How does a small protein hold on to a surface that is part grease and part charge? The target here, an HNH endonuclease from Actinomycetes (possibly just one domain of it), offers a helix rich in aromatic and aliphatic side chains beside a loop with charged ones. A binder must cover nonpolar surface without stranding polar groups away from water.

Target sequence: MNKRFCCESCQVCFNQELRRARKRGLPSQRINRAEVFARDNYTCHICLKSIEDKPVVDHLIPLALKDSPGHVWENVAAAHAYCNGSKGARVRPEDYDLYIRLSLGGSVCA

Starting design, a 70-residue minibinder: SESIEENLIRAARKIKKKEEKKGRSKKEIFLRILRFLIRRVGIIKGVGKSEEERAEAAALIKKVLRIVLQ

Modelled complex:
Amino acid sequence: MNKRFCCESCQVCFNQELRRARKRGLPSQRINRAEVFARDNYTCHICLKSIEDKPVVDHLIPLALKDSPGHVWENVAAAHAYCNGSKGARVRPEDYDLYIRLSLGGSVCA
Amino acid sequence: SESIEENLIRAARKIKKKEEKKGRSKKEIFLRILRFLIRRVGIIKGVGKSEEERAEAAALIKKVLRIVLQ
């Protein structure tokens, strides 16, 4: 195998987000991708429909934003790769709402 | 609950004024106040209780944000 490749949907690539948060001086936690998907019952937080294949983890409030909550459990949610790409680096009102709900112990489909 | 709400509004306004003096952007100020409110409401309301209690806490946070940052 000529490369040790992980796509955006694997845990190794996801761990790079931890380093990004640390470099920005933001809060950071070790987060297991599978646990995020299980918490969210494989439901895309963007379109609110089931994710049948290859879910990704989205940061609700992007790490690029000053004072972002960082790479923390309450700031990540399951998404379709397509939906995540369409959302891009934007923060929707629904993303702030979900961040609040998760921070208070809630769920994606509250 | 009105006294809790008033207390949160006063505290959030102090944060807003302090951070404006430091020249922080509107988005930075919004996020600082948001994080403060989440922490404070979690202590006051006993986060993790019922779904209804969580919804009430979330509504309170959003209400204070609207009032302070309108």
């Amino acid at each position: 195998m000529n490369k040790r490749f992980c796509c955006e949907s694997c845990q190794v690539c996801f761990n790079q987000e931890l380093r990004r948060a640390r470099k920005r001086g933001l809060p950071s936690q070790r987060i297991n991708r599978a646990e995020v998907f299980a918490r969210d019952n494989y439901t895309c937080h963007i379109c609110l429909k089931s994710i049948e294949d290859k879910p990704v983890v989205d940061h609700l409030i992007p790490l690029a934003l000053k004072d972002s909550p960082g790479h923390v459990w309450e700031n990540v949610a399951a998404a379709h790769a397509y939906c995540n790409g369409s959302k891009g680096a934007r923060v929707r009102p629904e993303d702030y709402d979900l961040y609040i709900r998760l921070s208070l112990g809630g769920s994606v489909c509250a | 609950s009105e006294s809790i709400e008033e207390n949160l509004i006063r505290a959030a306004r102090k944060i807003k004024k302090k951070e404006e003096k430091k020249g922080r952007s509107k988005k930075e100020i919004f996020l600082r106040i948001l994080r403060f409110l989440i922490r404070r409401v979690g202590i006051i309301k006993g986060v993790g209780k019922s779904e209804e209690e969580r919804a009430e806490a979330a509504a309170l946070i959003k209400k204070v944000l609207r009032i302070v940052l309108q």

All structures and effects here come from comparing computed models, and none is measured. Each variant is built on the working design, the best so far, and changes always name binder residues. The binder's second helix spans the target's loop (L65 to P69) and helix (P93 to G105), and its third helix meets that same target helix.

I38, in the second helix, rests against target Y99, I100 and S103. Does I38->H improve predicted binding, or is it a liability?

Result: It's a large liability, and the model finds no reliable placement for the binder. A flat, polar imidazole probably suits this mostly greasy spot poorly.

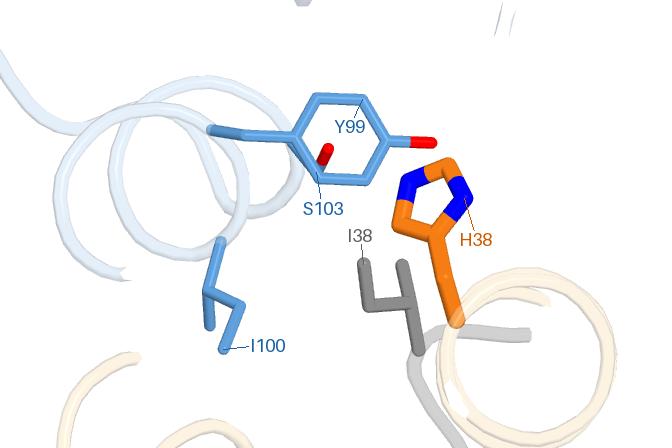
I38->H beside target Y99, I100 and S103, with the old side chain gray, the new one orange and target residues blue. Only one of the repeated predictions is pictured each time, with dashes for its possible hydrogen bonds; the text follows the consensus of the predictions, so the two can differ.

The binder's loop residue V47 lies against target L104, and its third-helix I61 against target I100. Is the V47->R, I61->M variant predicted to bind more tightly than the working design?

Result: No, less tightly. R47 only grazes target L104, M61 shifts from I100 to L104, and binder R24 comes near the like-charged target K66. Weaker cover for I100 may contribute, though the changes can't be separated.

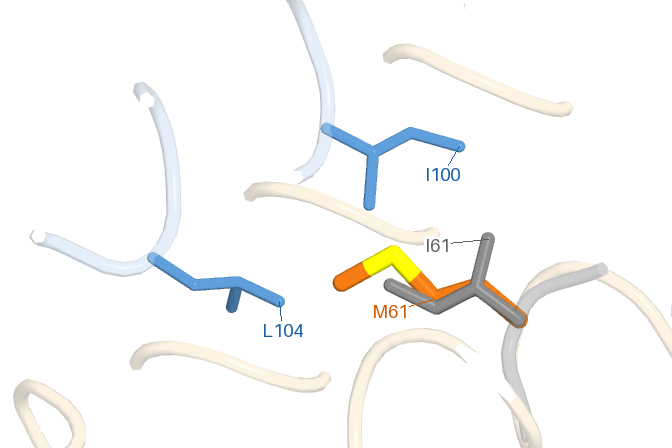
Binder I61->M with target I100 and L104.

R54, in the third helix, leans on target L104 and G105. Would you call R54->N a gain or a loss for modelled binding?

Result: Seemingly a loss. N54 still touches target L104 and hydrogen-bonds to its backbone, but leaves G105. Arginine's longer reach may cover the end of this helix better.

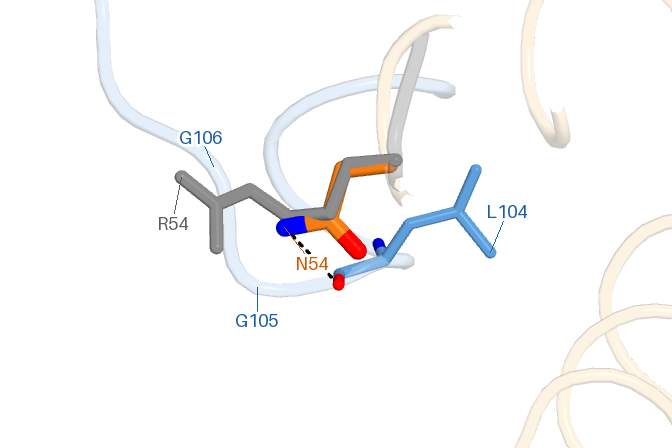
R54->N with target L104, G105 and G106.

Binder L31 sits against target I61 and D67, R35 hydrogen-bonds to the target D67 backbone, and R54 meets target L104 and G105. I need predicted binding at least as good as the working design's. Does L31->D, R35->W, R54->E clear that bar?

Result: No, it falls far short, with no trustworthy complex. One suspect is D31, which would put a carboxylate beside the target's acidic D67 and nonpolar I61.

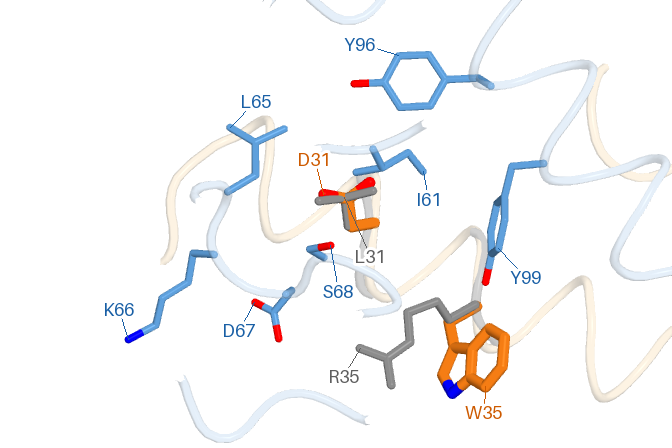
L31->D and R35->W, overlaid on the earlier pose, near target I61, D67, Y96 and Y99.

Binder R35 bonds to the target D67 backbone, E51 brushes target A110, and binder I61 touches target I100. Does R35->H, E51->S, I61->P help predicted binding or hurt it?

Result: It hurts badly, leaving the binder's position uncertain. Proline lacks the amide hydrogen a helix needs and could distort the third helix, although the other changes may share the blame.

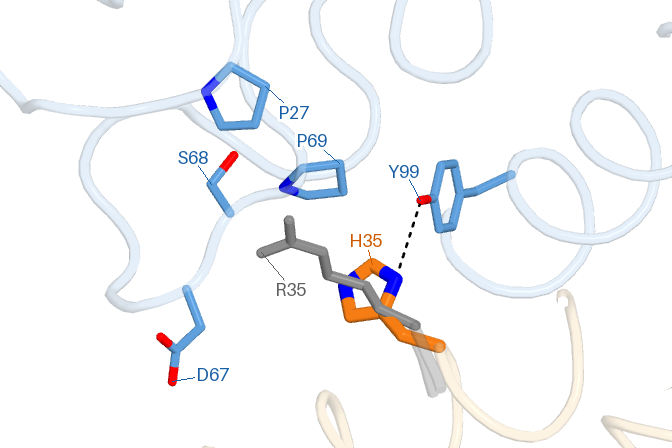
R35->H with target D67, S68, P69 and Y99.

Second-helix L34 nestles against target Y99 and I100, while R35 reaches the target D67 backbone and E51 skims target A110. Should the L34->K, R35->I, E51->A variant bind more tightly in the model?

Result: No, far less tightly, and no convincing arrangement emerges. Lysine would bring charge into a nonpolar contact, and isoleucine's side chain cannot hydrogen-bond. Either could matter.

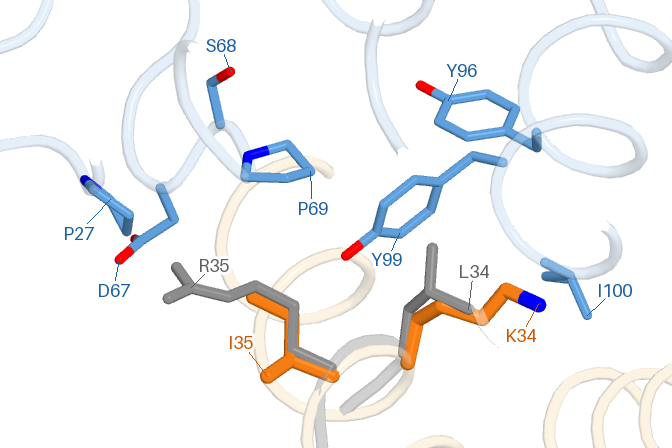
L34->K and R35->I, overlaid on the earlier pose, near target D67, Y99 and I100.

In the binder's loop, V47 contacts target L104 and G48 just grazes it. In your view, is V47->H, G48->D a predicted gain or loss?

Result: Seemingly neither; a wash. Neither new residue keeps a steady hold on the target, so this loop probably contributes little. The working design stays.

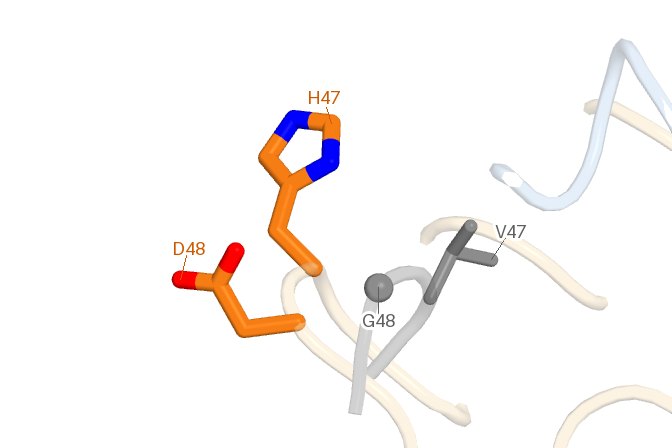
V47->H and G48->D, with the old binder overlaid on the new pose and no target residue close enough to draw.

F30, in the second helix, meets target Y96, and V47 meets target L104. Does F30->Y, V47->I at least match the working design's predicted binding?

Result: No, it falls far short, and the model cannot settle on a complex. Both changes are conservative, and the contacts don't explain so large a drop.

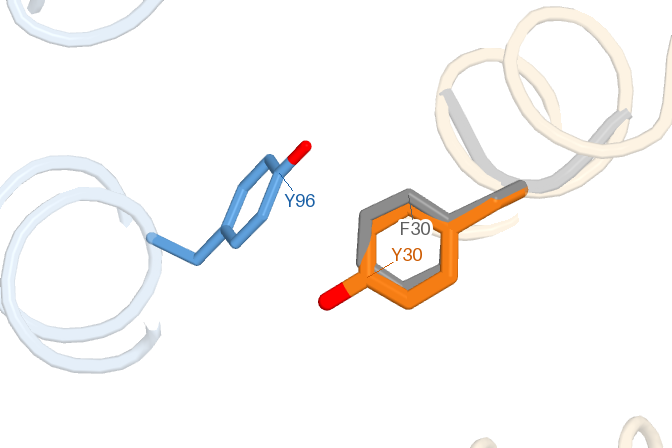
F30->Y, overlaid on the earlier pose, beside target Y96.

F30 touches target Y96, and third-helix K62 forms a salt bridge with target D97. Is F30->L, K62->E an improvement in predicted binding, or a liability?

Result: It's a large liability, with no dependable placement. Glutamate would turn attraction to target D97 into repulsion, and leucine removes an aromatic ring. Their shares are unknown.

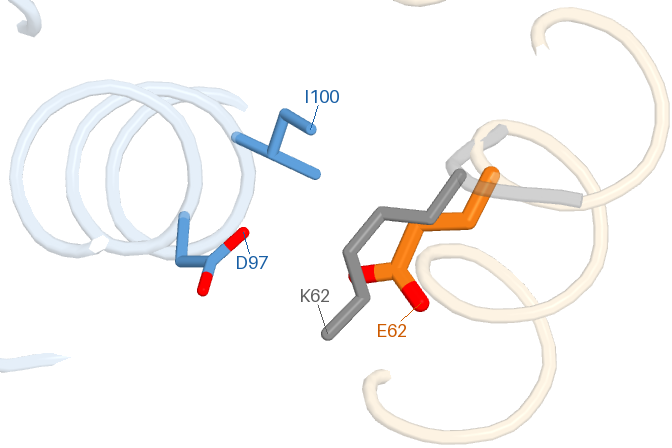
K62->E with target D97 and I100.

K62 pairs with target D97. Is the K62->M variant expected to bind more tightly than the working design?

Result: Yes, more tightly, and it becomes the working design. M62 lies against target Y96 and I100. Binder L34 gains target Y96, A58 gains target I100 and E28 forms a salt bridge with target K66, while R35 loses its backbone bond. Covering nonpolar surface here appears worth more than the original salt bridge.

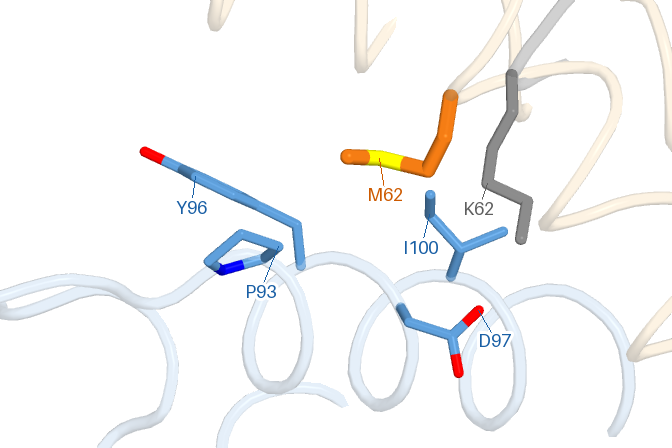
K62->M with target P93, Y96, D97 and I100.

F30 rests on target Y96, and L34 now spans target Y96, Y99 and I100. Would you judge F30->E, L34->I a gain or a loss for computed binding?

Result: Seemingly a loss. E30 hydrogen-bonds to target Y96 and I34 keeps all three partners. Binder R35 and R54 gain backbone bonds, but R32 loses packing on target D67 and A58 on target I100. The new polar contacts may not repay the lost packing.

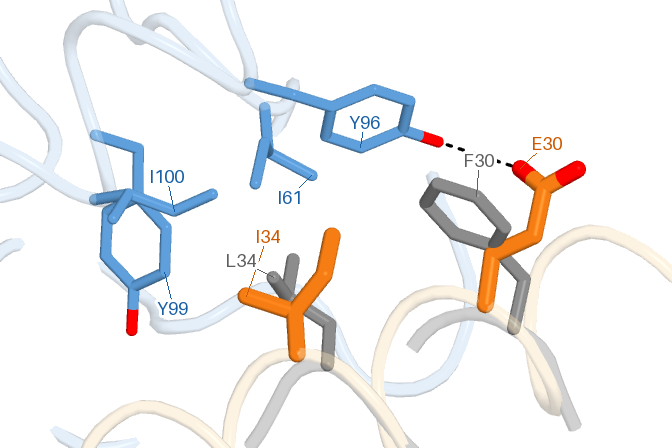
F30->E and L34->I with target I61, Y96, Y99 and I100.

Second-helix E28 pairs with target K66 but sits near the like-charged D67. R35 now only brushes target D67, and E51 target R101. I want no drop in predicted binding. Does E28->M, R35->K, E51->Q meet that standard?

Result: No, it misses by a wide margin, and the complex becomes uncertain. Losing the salt bridge to target K66 may contribute, but the contacts offer no firm explanation.

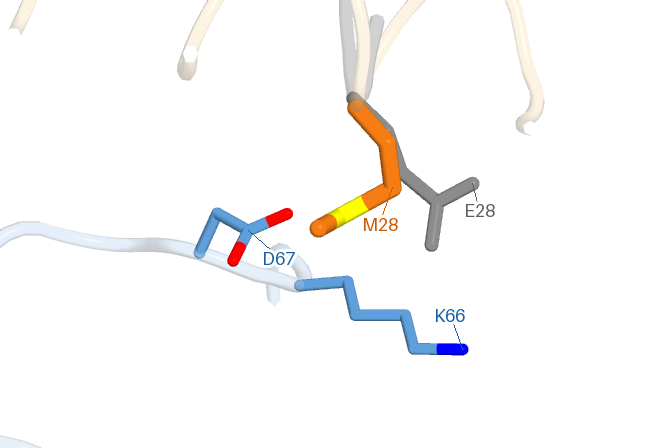
E28->M, overlaid on the earlier pose, near target K66 and D67.

Binder I61 lies against target I100. Does I61->R strengthen modelled binding or weaken it?

Result: It weakens it greatly, leaving no credible placement. Arginine probably forces a bulky charged group into a nonpolar contact, close to the target's positive R101.

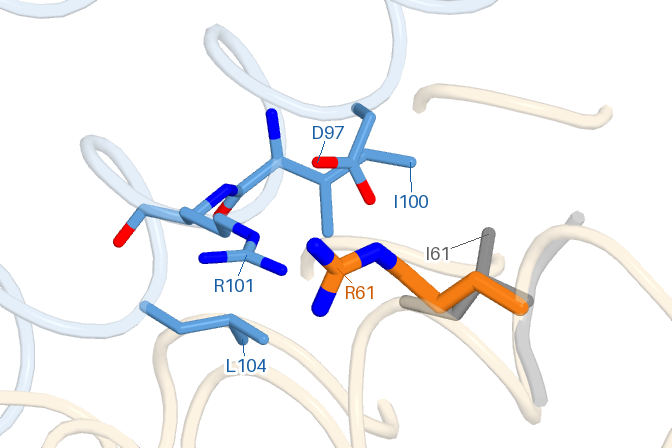
Binder I61->R, overlaid on the earlier pose, near target D97, I100, R101 and L104.

In the second helix, K27 only skims target L65 and Y96, and R35 skims target D67. Is the K27->Q, R35->Y variant predicted to bind more tightly?

Result: Yes, far more tightly, and both changes enter the working design. Q27 settles against target L65 and hydrogen-bonds to the K66 backbone. Y35 bonds to the target D67 backbone and lays its ring against P69 and Y99. Binder M62 gains target P93, while R32 loses packing on target D67. Both new residues combine packing with a hydrogen bond, a plausible fit for this mixed surface, though neither can take sole credit.

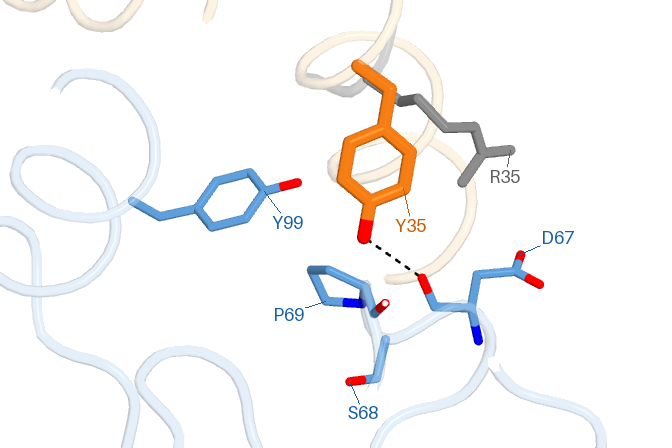
R35->Y with target D67, S68, P69 and Y99.

Y35 links target D67, P69 and Y99, I38 covers target Y99, I100 and S103, and third-helix A55 grazes target R101. Is Y35->H, I38->A, A55->F a predicted gain or loss, would you say?

Result: Seemingly a large loss, with no reliable complex. Two well-connected side chains shrink, probably leaving gaps, while F55 could crowd the interface.

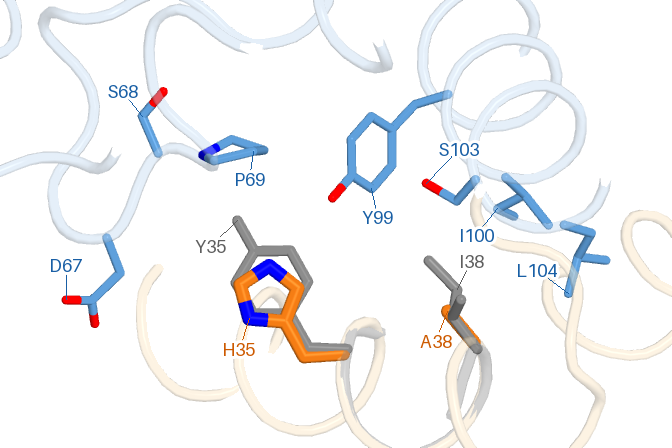
Y35->H and I38->A, overlaid on the earlier pose, near target D67, P69, Y99, I100 and S103.

R54 leans on target L104 and G105, and M62 on target P93, Y96 and I100. I need to match the working design's predicted binding. Does R54->K, M62->I manage that?

Result: No, it falls short. K54 touches and hydrogen-bonds to target G105 but leaves L104, and I62 trades three partners for target D97. Binder L31, E51 and A58 also lose contacts. The shorter, branched isoleucine probably lacks methionine's reach, though K54 may cost something too.

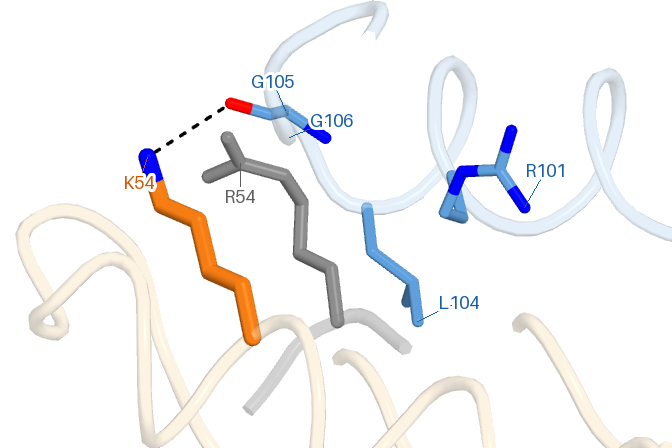
R54->K with target R101, L104, G105 and G106.

E28 sits by target K66 and D67, L34 spans target Y96, Y99 and I100, and binder I61 touches target I100. Does E28->Q, L34->Y, I61->F improve predicted binding, or is it a liability?

Result: It's a large liability, and the binder's placement is unresolved. Two added rings may overcrowd the space around target I100.

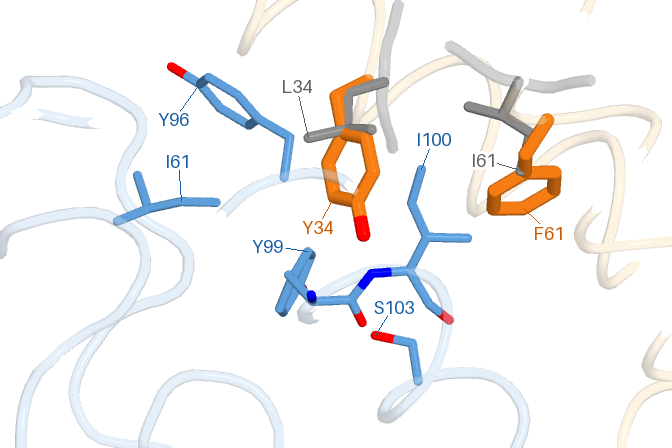
Binder L34->Y and I61->F with target Y96, Y99 and I100.

I33, in the second helix, has no lasting contact with the target. Is the I33->V variant expected to bind more tightly?

Result: No, about as tightly, and the change is not kept. V33 also stays clear of the target, so losing one carbon probably matters little.

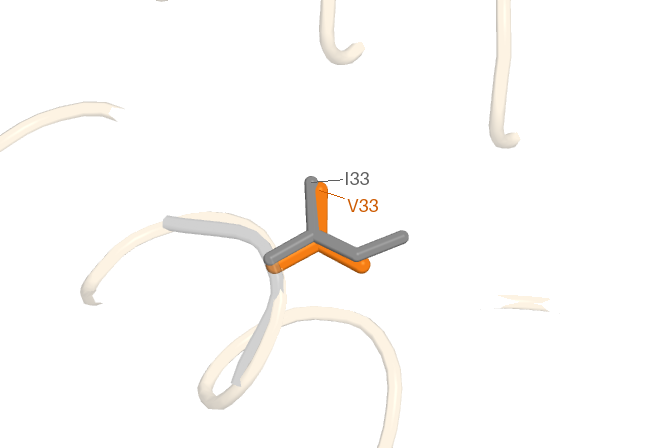
I33->V, with no target residue close enough to draw.

E28 touches target K66 near the acidic D67, L34 covers target Y96, Y99 and I100, and V47 now has no steady partner. Would you count E28->Q, L34->M, V47->Y as a gain or a loss for predicted binding?

Result: Seemingly a gain, and all three changes are kept. Q28 still touches target K66 and replaces repulsion from D67 with a hydrogen bond. M34 keeps the same three partners, and Y47 makes no steady contact. Binder Q27 moves its hydrogen bond to target Y96, and E51 loses a salt bridge to target R101. Charge relief and methionine's flexibility are both plausible causes. Since E28->Q is tolerated here, the rings look likelier to explain the earlier loss that included it.

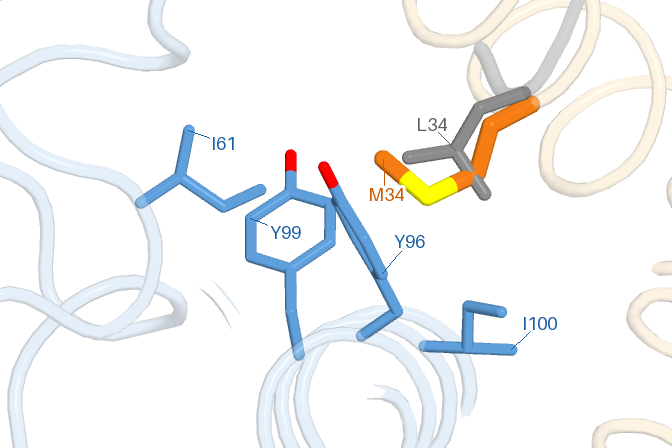
L34->M with target I61, Y96, Y99 and I100.

This variant is the best overall, with a confidently modelled interface and predicted binding far better than the start's. It carries K27->Q, E28->Q, L34->M, R35->Y, V47->Y and K62->M.

Final design: SESIEENLIRAARKIKKKEEKKGRSKQQIFLRIMYFLIRRVGIIKGYGKSEEERAEAAALIMKVLRIVLQ

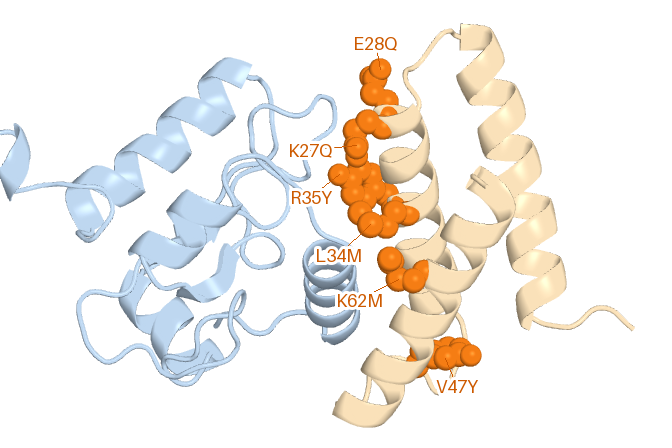
The whole final complex, target pale blue and binder pale orange, with side chains that differ from the start as orange spheres.

What does this target want from a binder? The predictions favor nonpolar, mostly aliphatic cover for target Y96, Y99 and I100: methionine or leucine at binder position 34, isoleucine at 38 and 61, and a long, flexible methionine at 62. They also favor keeping binder F30 against target Y96, L31 against target I61 and D67, and R54 against target L104.

Toward the target's loop, they favor neutral side chains that both pack and hydrogen-bond, namely glutamine at binder positions 27 and 28 and tyrosine at 35, with binder R32 pairing with target D67. Binder positions 33, 47 and 48 appear to contribute little directly.

The clearest things to avoid are histidine at 38 and arginine at 61, each a large predicted loss alone. Combined changes also caution against acids facing target D67 or D97, extra rings at 34 and 61, and proline in the third helix. An added hydrogen bond, as with N54, need not make up for lost packing.